# A minibinder against a Lactiplantibacillus plantarum tail assembly chaperone

Target, the chaperone or possibly one domain of it: MENLMIDGTTCTPKLNYAFANQVKKELSEKGRDGFDVLVDGLLDEDPDQIVNAYYYALAYFKRSQPSRDKVVEALEDTIFADDDKTNAAYSDIMQSLHADNFLARKLTSFVKGYNKIMDIMQKK

Starting binder, 76 residues: DSERAEIRDDHVQLIFEIFPDEETGTVTARANVRNFNDPEEDVVIEVENIPAADPSRVFDVAFEGLKVLHRLRKAQ

Computed backbone of the complex, before any changes:
Amino acid sequence: MENLMIDGTTCTPKLNYAFANQVKKELSEKGRDGFDVLVDGLLDEDPDQIVNAYYYALAYFKRSQPSRDKVVEALEDTIFADDDKTNAAYSDIMQSLHADNFLARKLTSFVKGYNKIMDIMQKK
Amino acid sequence: DSERAEIRDDHVQLIFEIFPDEETGTVTARANVRNFNDPEEDVVIEVENIPAADPSRVFDVAFEGLKVLHRLRKAQ
């Protein structure tokens, strides 16, 4: 995932406990865990889930977390300004989610096969 | 000499494979997605001549296969 520049500050996305907690709390729907909502949206190429992934990745800022609108503005200047970058962001976020063993365990049966694909790619 | 990964449930299967060509320094990546209830929905995504130094393109083939698998699961 790429760093965002928001109000002159370089914001580094972190897929940590704060991310996971805010995803579960804010994206969960009745009958659907927030991680399933996020992953399904990335696979459907829903750009709102690019925004959500970057926004929640800044949850560790706590009270200083940039607003979702500020994250949208930063993405519009960078990732969303280039169709190739936008199309690559879905897979980039998915790859980042699976790089963390803690978050990877929250993804469903999808995780097992995905980890095998990642292992094949790293054998190079 | 291919590397292979599989995602499968009762209705659908994704097989992802990498076929290296050491003479050219490239790989072929293949995502084969099968629908056991409707074989006409089967999809094969294959990209040849991917530079071995560019693993992100291999992942993009895998991600395309994952998107197809996701769509087939939703249609159940």

The site is mostly helical. The binder's helix lies across target Leu43, Tyr90, Met94 and Tyr114 and reaches an acidic rim formed by target Asp40, Asp44 and Glu45. Its strands meet the target's C-terminal helix around Ile117 and Ile120.

The structures and binding effects here, however plausible, are computed predictions rather than measurements. Each candidate makes substitutions in the incumbent, the best binder so far, and is compared with it.

## The central patch and the acidic rim

The first candidate combines Phe63Met and Arg73Leu. On the binder's helix, Phe63 nestles among target Leu43, Tyr90, Ser91 and Met94, while Arg73 only grazes target Phe110. Predicted engagement of the target wanes sharply, and no reliable complex emerges. A flexible methionine may fill this patch less well than a flat ring, though the two substitutions cannot be separated.

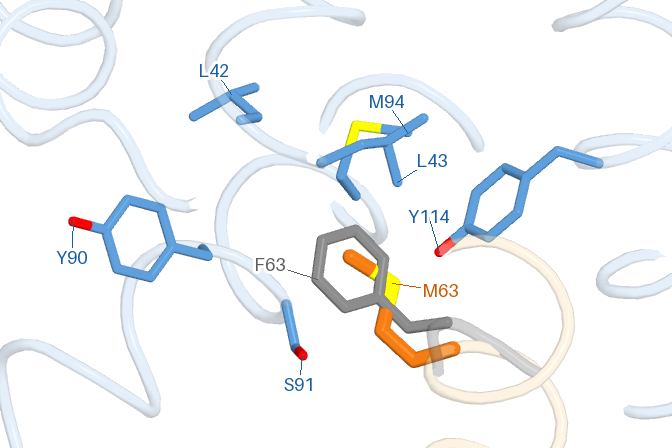
Phe63Met near target Leu43, Tyr90 and Met94, with the old side chain gray, the new one orange and target residues blue. Only one of the repeated predictions is pictured each time, with dashes for its possible hydrogen bonds; a bond that most other predictions lack is treated as absent in the text.

Next come Asp60Ser and His70Lys. Binder Asp60 hydrogen-bonds to target Ser91, and His70 rests on target Leu43 while hydrogen-bonding to Asp44 and the backbone of Asp40. With these substitutions, the binder is expected to bind worse. Its placement is uncertain, but lysine, although suitably charged, may be unable to reproduce the imidazole's mix of packing and hydrogen bonding.

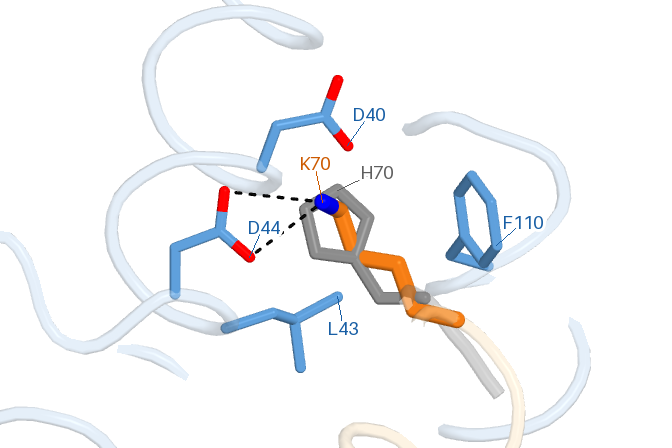
His70Lys beside target Asp40, Leu43 and Asp44.

Phe63Tyr and Arg73Ile revisit the ring on the central patch and the arginine near target Phe110. Relative to the incumbent, they greatly weaken the modelled association, leaving no trustworthy pose. Burying a hydroxyl could be costly here, but both candidates at position 63 also make position 73 hydrophobic, which may contribute.

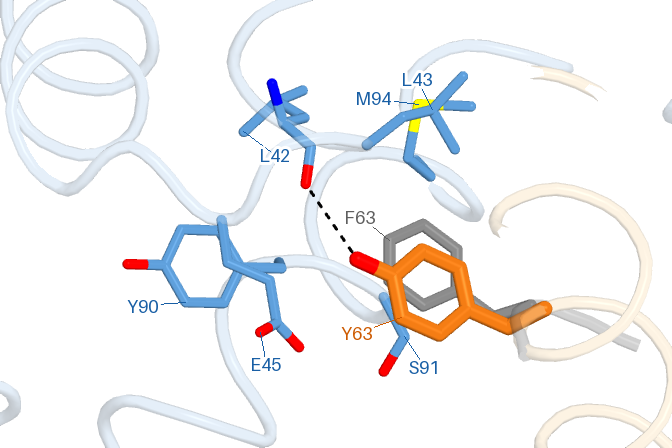
Phe63Tyr among target Leu43, Tyr90, Ser91 and Met94.

Lys67Arg and Lys74Arg exchange the helix lysines that form salt bridges with target Glu45 and Asp44, respectively; the first also lies against target Leu43. This binder is predicted to bind far less avidly than the incumbent and cannot be placed with confidence. Since charge is conserved, the bulk or geometry of the guanidinium group presumably matters at one or both positions.

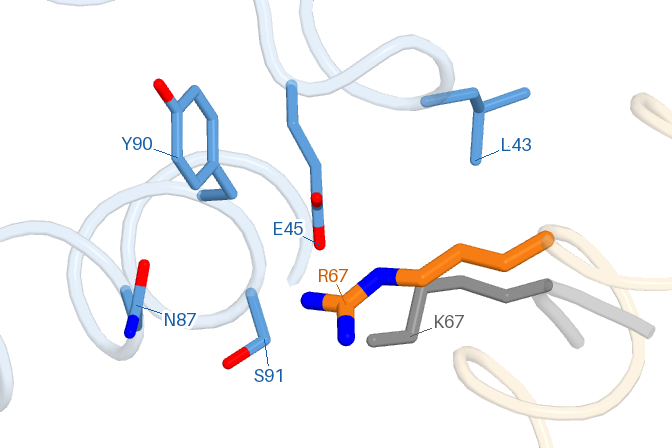
Lys67Arg near target Leu43, Glu45 and Tyr90.

Glu6Met alters a first-strand residue that brushes target Gly113, and His70Asp replaces the histidine bonded to target Asp40 and Asp44. The complex is expected to form much less readily. No dependable structure results, but a carboxylate facing two aspartates suggests repulsion.

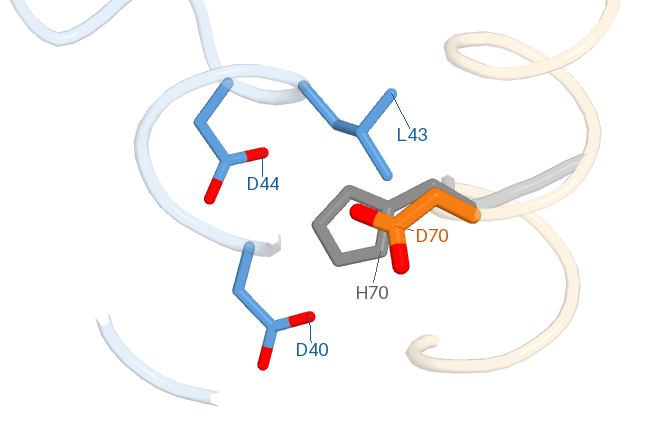
His70Asp, with the variant laid onto the earlier design's pose, beside target Asp40, Leu43 and Asp44.

## Along the target's C-terminal helix

Ala5Lys comes with Phe59Asp. Binder Ala5, on the first strand, touches target Lys116 and Ile117, while Phe59, on the helix, spans target Ser91, Gln95, Tyr114, Met118 and Met121. The pair renders the binder less sticky in the prediction, with no well-defined pose. Both put charge against largely nonpolar surface, probably at a cost in desolvation.

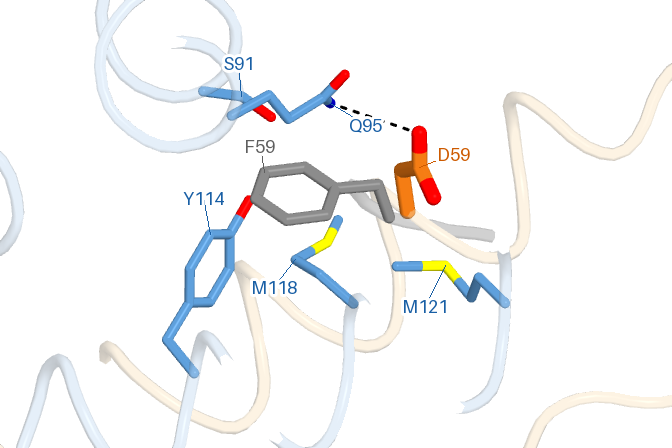
Phe59Asp facing target Tyr114, Met118 and Met121.

Still on the starting design, the next candidate carries Glu3Arg, Ile7Met and Asn32Thr. Binder Glu3, in a loop, contacts target Ile120 and pairs with Lys123; on the strands, binder Ile7 touches target Gly113 and binder Asn32 has no lasting contact. Computed engagement intensifies, and this becomes the incumbent. Met7 reaches target Ile117 as well as Gly113, whereas Arg3 loses the salt bridge and Thr32 stays off the interface. The longer methionine plausibly uses the room beside the glycine, although its share is not isolated.

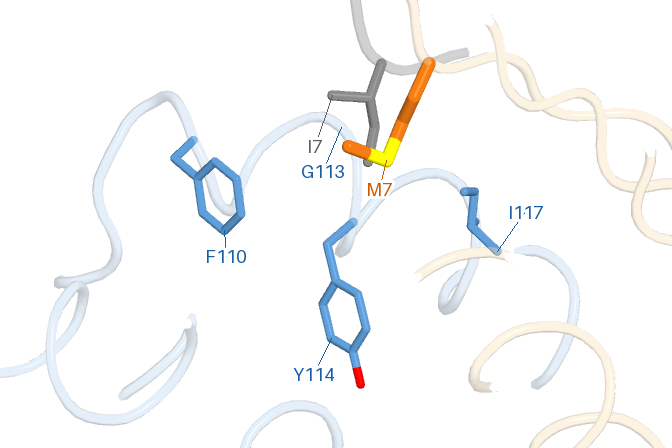
Ile7Met near target Phe110, Gly113, Tyr114 and Ile117.

Glu6Val, Phe59Tyr and Lys74Arg follow. Binder Glu6 now has no steady partner, Phe59 sits among target Met94, Tyr114, Met118 and Met121, and Lys74 pairs with target Asp44. So altered, the binder is predicted to bind worse. Val6 remains uninvolved and Arg74 keeps the salt bridge, but Tyr59 loses target Ser91, Met94 and Tyr114, and binder Ser56 loses its hydrogen bond to target Gln95. The added hydroxyl seems to unseat the ring.

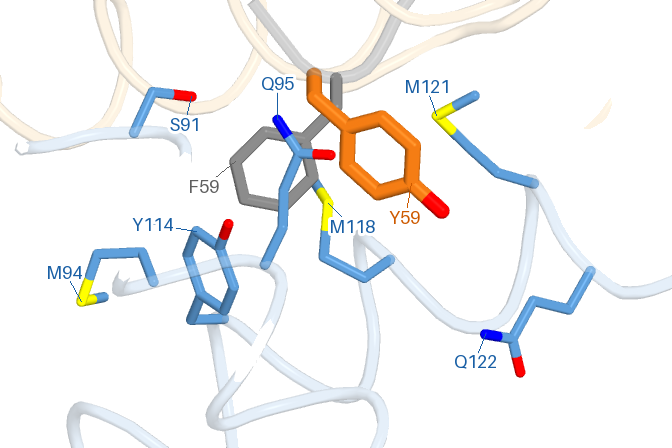
Phe59Tyr among target Met94, Gln95, Tyr114, Met118 and Met121.

Pro55Glu and Val58Met lie at the start of the binder's helix, where the proline skims target Met121 and the valine leans on it. They strengthen the modelled association and are both carried forward. Glu55 meets target Gln122 and forms a salt bridge with Lys124, while Met58 touches target Met121 and Lys124. The longer side chains appear to extend the interface, adding complementary charge at its edge.

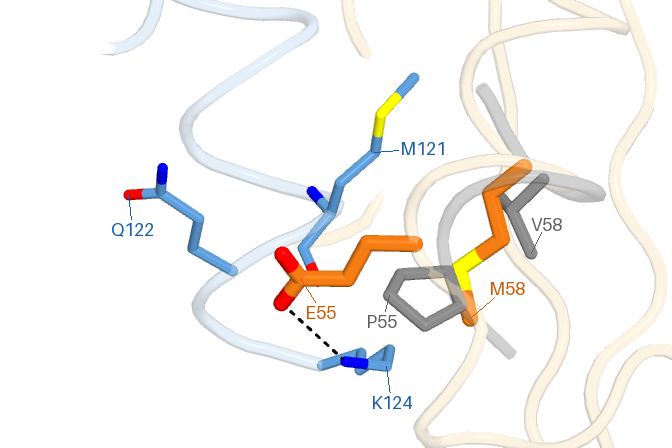
Pro55Glu and Val58Met beside target Met121, Gln122 and Lys124.

Ala5Ile enlarges the residue against target Ile117, and Phe59Val shrinks the one among the target's methionines. By prediction, this binder should bind much less avidly than the incumbent. Ile5 adds target Lys116 and Ile120, while Val59 keeps most of the ring's neighbours but loses target Met94. Valine probably touches the walls of this pocket without filling it, though crowding at position 5 is also possible.

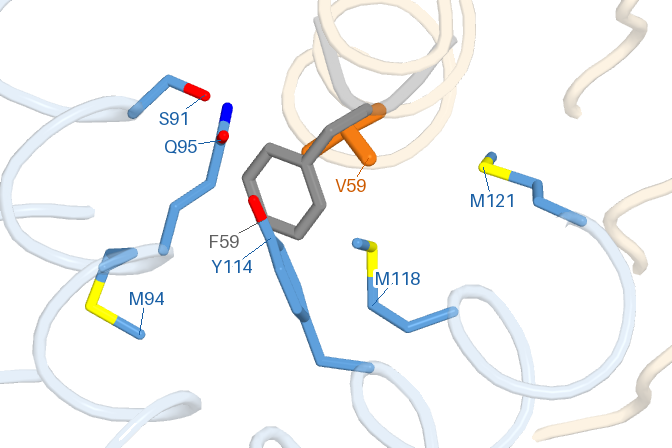
Phe59Val facing target Met94, Tyr114, Met118 and Met121.

## The binder's helix and its flanks

Ser56Lys and Asp60Asn change the helix residues that hydrogen-bond to target Gln95 and Ser91, respectively. The complex is computed to form more readily, so both join the incumbent. Lys56 trades its hydrogen bond for a salt bridge with target Asp92, and Asn60 keeps the bond to target Ser91. Adding a positive charge and removing a negative one likely suits the neighbourhood of that aspartate.

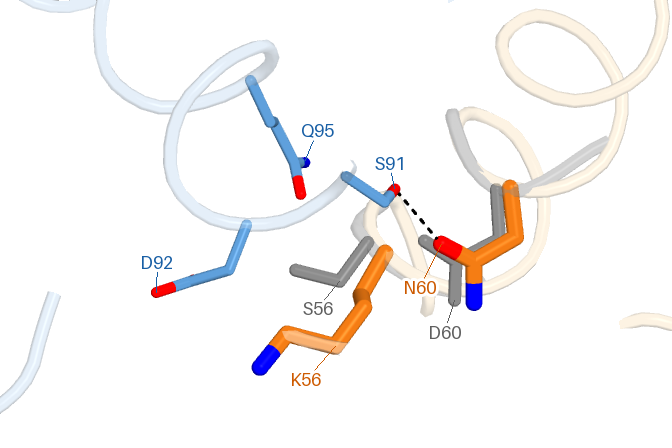
Ser56Lys and Asp60Asn near target Ser91, Asp92 and Gln95.

Phe59Pro and Phe63Ala replace both rings that flank target Met94, one reaching toward target Met121 and the other toward Leu43. Predicted engagement falls steeply, and no credible pose remains. Much nonpolar surface is gone, and proline may also distort the binder's helix.

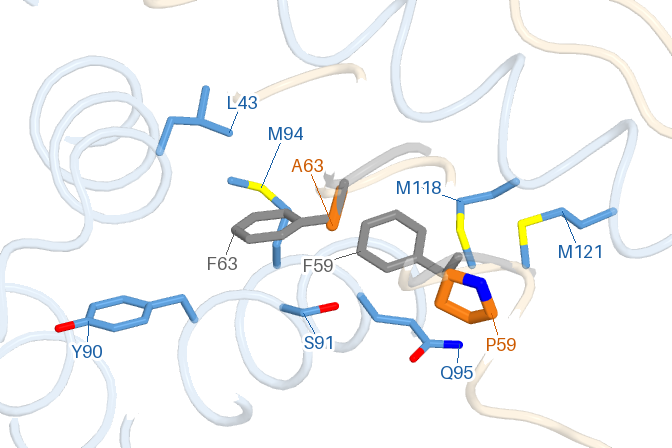
Phe59Pro and Phe63Ala, with the variant laid onto the earlier design's pose, near target Leu43, Tyr90, Met94 and Met118.

Ser2Thr, in a loop, and Leu69Phe, on the helix, change residues with no persistent target contact. With both in place, the binder is expected to bind far worse. Phe69 reaches target Phe110, binder Ala5 and Leu66 gain contacts, and binder Ile18 lets go of target Ile120. These contacts do not readily explain so large a decline.

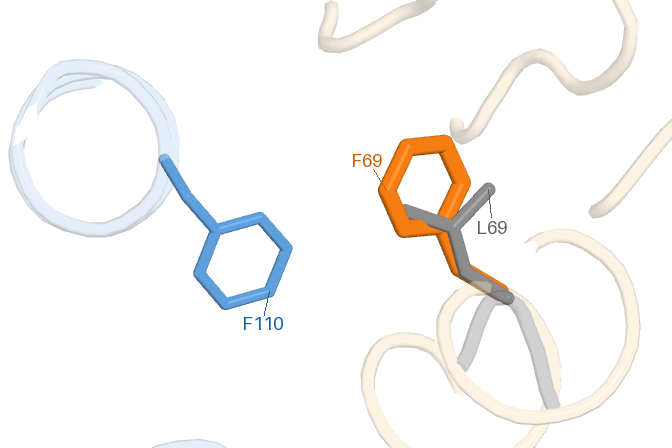
Leu69Phe beside target Phe110.

## The strands over target Ile117 and Ile120

Phe16Ile is paired with Arg73Lys. Binder Phe16, on the second strand, covers target Ile117, Ile120 and Met121, while Arg73 now makes no regular contact. Relative to the incumbent, the predicted association weakens. Ile16 retains the two isoleucines but loses the methionine, and Lys73 remains free. Binder Ala5 and Met7 gain contacts, apparently too little to replace the broad ring.

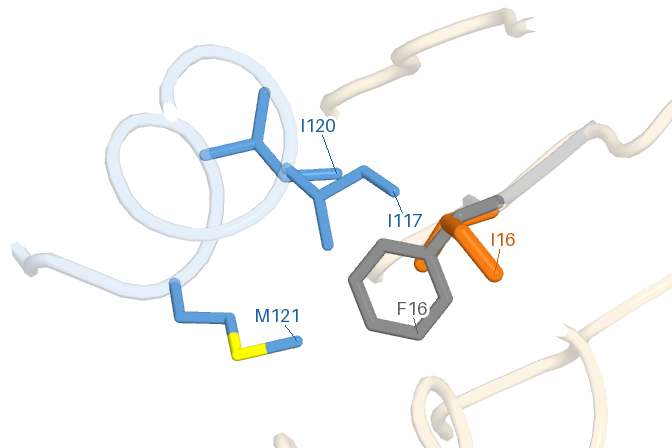
Phe16Ile near target Ile117, Ile120 and Met121.

His11Ala changes a loop residue outside the interface, and Ile18Leu a second-strand residue resting on target Ile120. Together they render the modelled binder stickier, and both are kept. Leu18 touches target Met121 as well as Ile120, binder Phe16 gives up that methionine, and binder Met7 gains target Tyr114. Moving the branch point outward may improve the fit, though an indirect effect of Ala11 cannot be excluded.

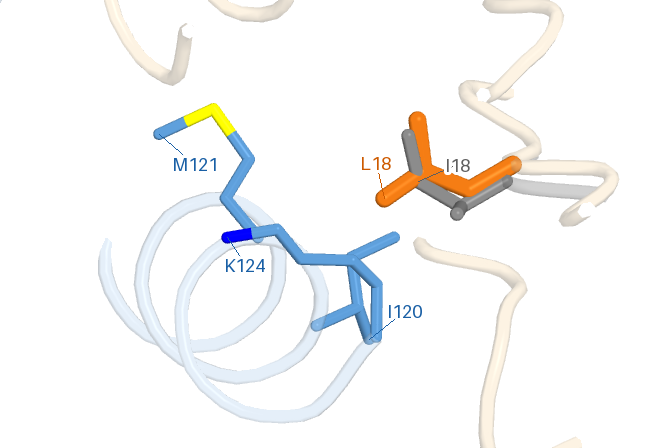
Ile18Leu near target Ile120, Met121 and Lys124.

Arg4Trp and Leu18Phe put aromatic groups on the strands, where Arg4 lightly touches target Lys116 and Ile120, and Leu18 sits on target Ile120 and Met121. This binder is expected to bind far less avidly than the incumbent. Trp4 only grazes the target, and Phe18 exchanges target Met121 for Lys124. Binder Phe16, Glu55 and Phe59 each lose a contact while other contacts appear, suggesting that the added bulk disturbs the surrounding fit.

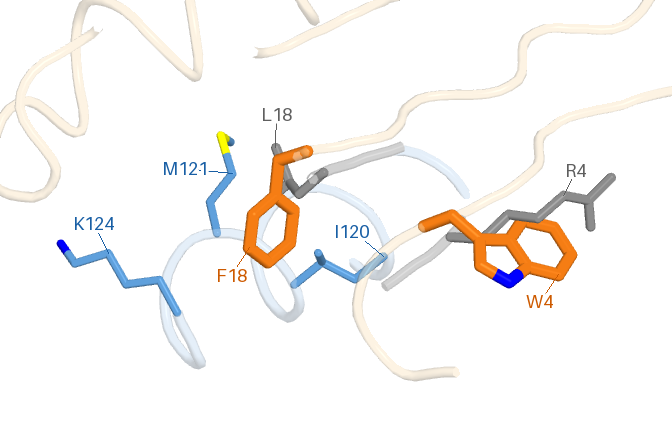
Leu18Phe and Arg4Trp, with target Ile120, Met121 and Lys124.

Phe16Ile, Ala52Val and Lys56Glu are tried together. Binder Phe16 lies on target Ile117 and Ile120, loop residue Ala52 makes a backbone hydrogen bond to target Lys124, and Lys56 by now only brushes target Gln95. The complex is predicted to form much less readily. The pose shifts: Ile16 moves to target Phe110, Val52 meets target Met121 in place of the hydrogen bond, and binder Ala5 and Met7 lose contacts. Losing the ring may let the strands slide, and Glu56, still only brushing the target, may be unwelcome near target Asp92.

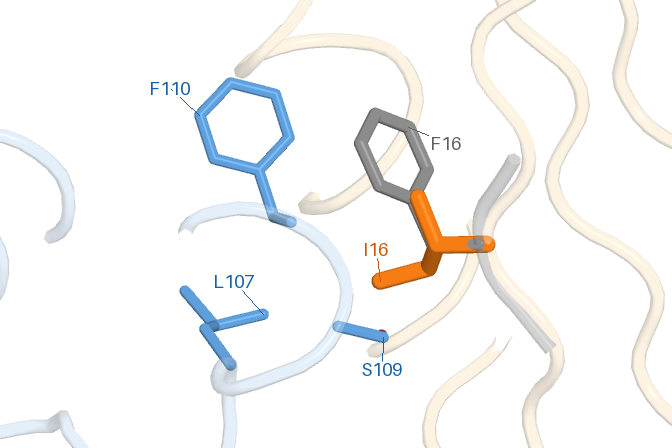
Phe16Ile, with the old binder laid onto the new pose, near target Leu107, Ser109 and Phe110.

## The interface as a whole

The best design carries Glu3Arg, Ile7Met, His11Ala, Ile18Leu, Asn32Thr, Pro55Glu, Ser56Lys, Val58Met and Asp60Asn. It is predicted to bind far better than the start, with a confidently modelled interface.

Final sequence: DSRRAEMRDDAVQLIFELFPDEETGTVTARATVRNFNDPEEDVVIEVENIPAADEKRMFNVAFEGLKVLHRLRKAQ

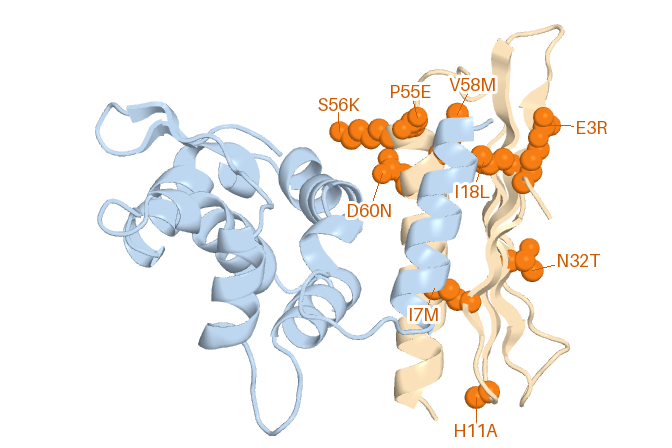
The final complex, with the target pale blue, the binder pale orange and side chains that differ from the start as orange spheres.

The predictions favor a hydrophobic centre built on binder Phe59 and Phe63, covering the target from Leu43 and Tyr90 across Met94 to Met118 and Met121. Along the target's C-terminal helix, they favor fitted nonpolar side chains on the binder: small Ala5, flexible Met7 and Met58, aromatic Phe16 and aliphatic Leu18.

At the edges they favor complementary polar groups. Binder Lys67, His70 and Lys74 face the acidic rim, Asn60 bonds to target Ser91, and Glu55 pairs with target Lys124. Lysine at binder position 56 accompanies a gain, although its salt bridge does not persist.

Because the substitutions always come in groups, each individual preference is an inference. With that caution, the predictions argue against shrinking or hydroxylating the central rings, trimming binder Phe16, facing the acidic rim with a carboxylate, or exchanging the lysines there for arginines. They also disfavor added aromatic bulk at binder positions 4, 18 and 69, even where it makes new contacts.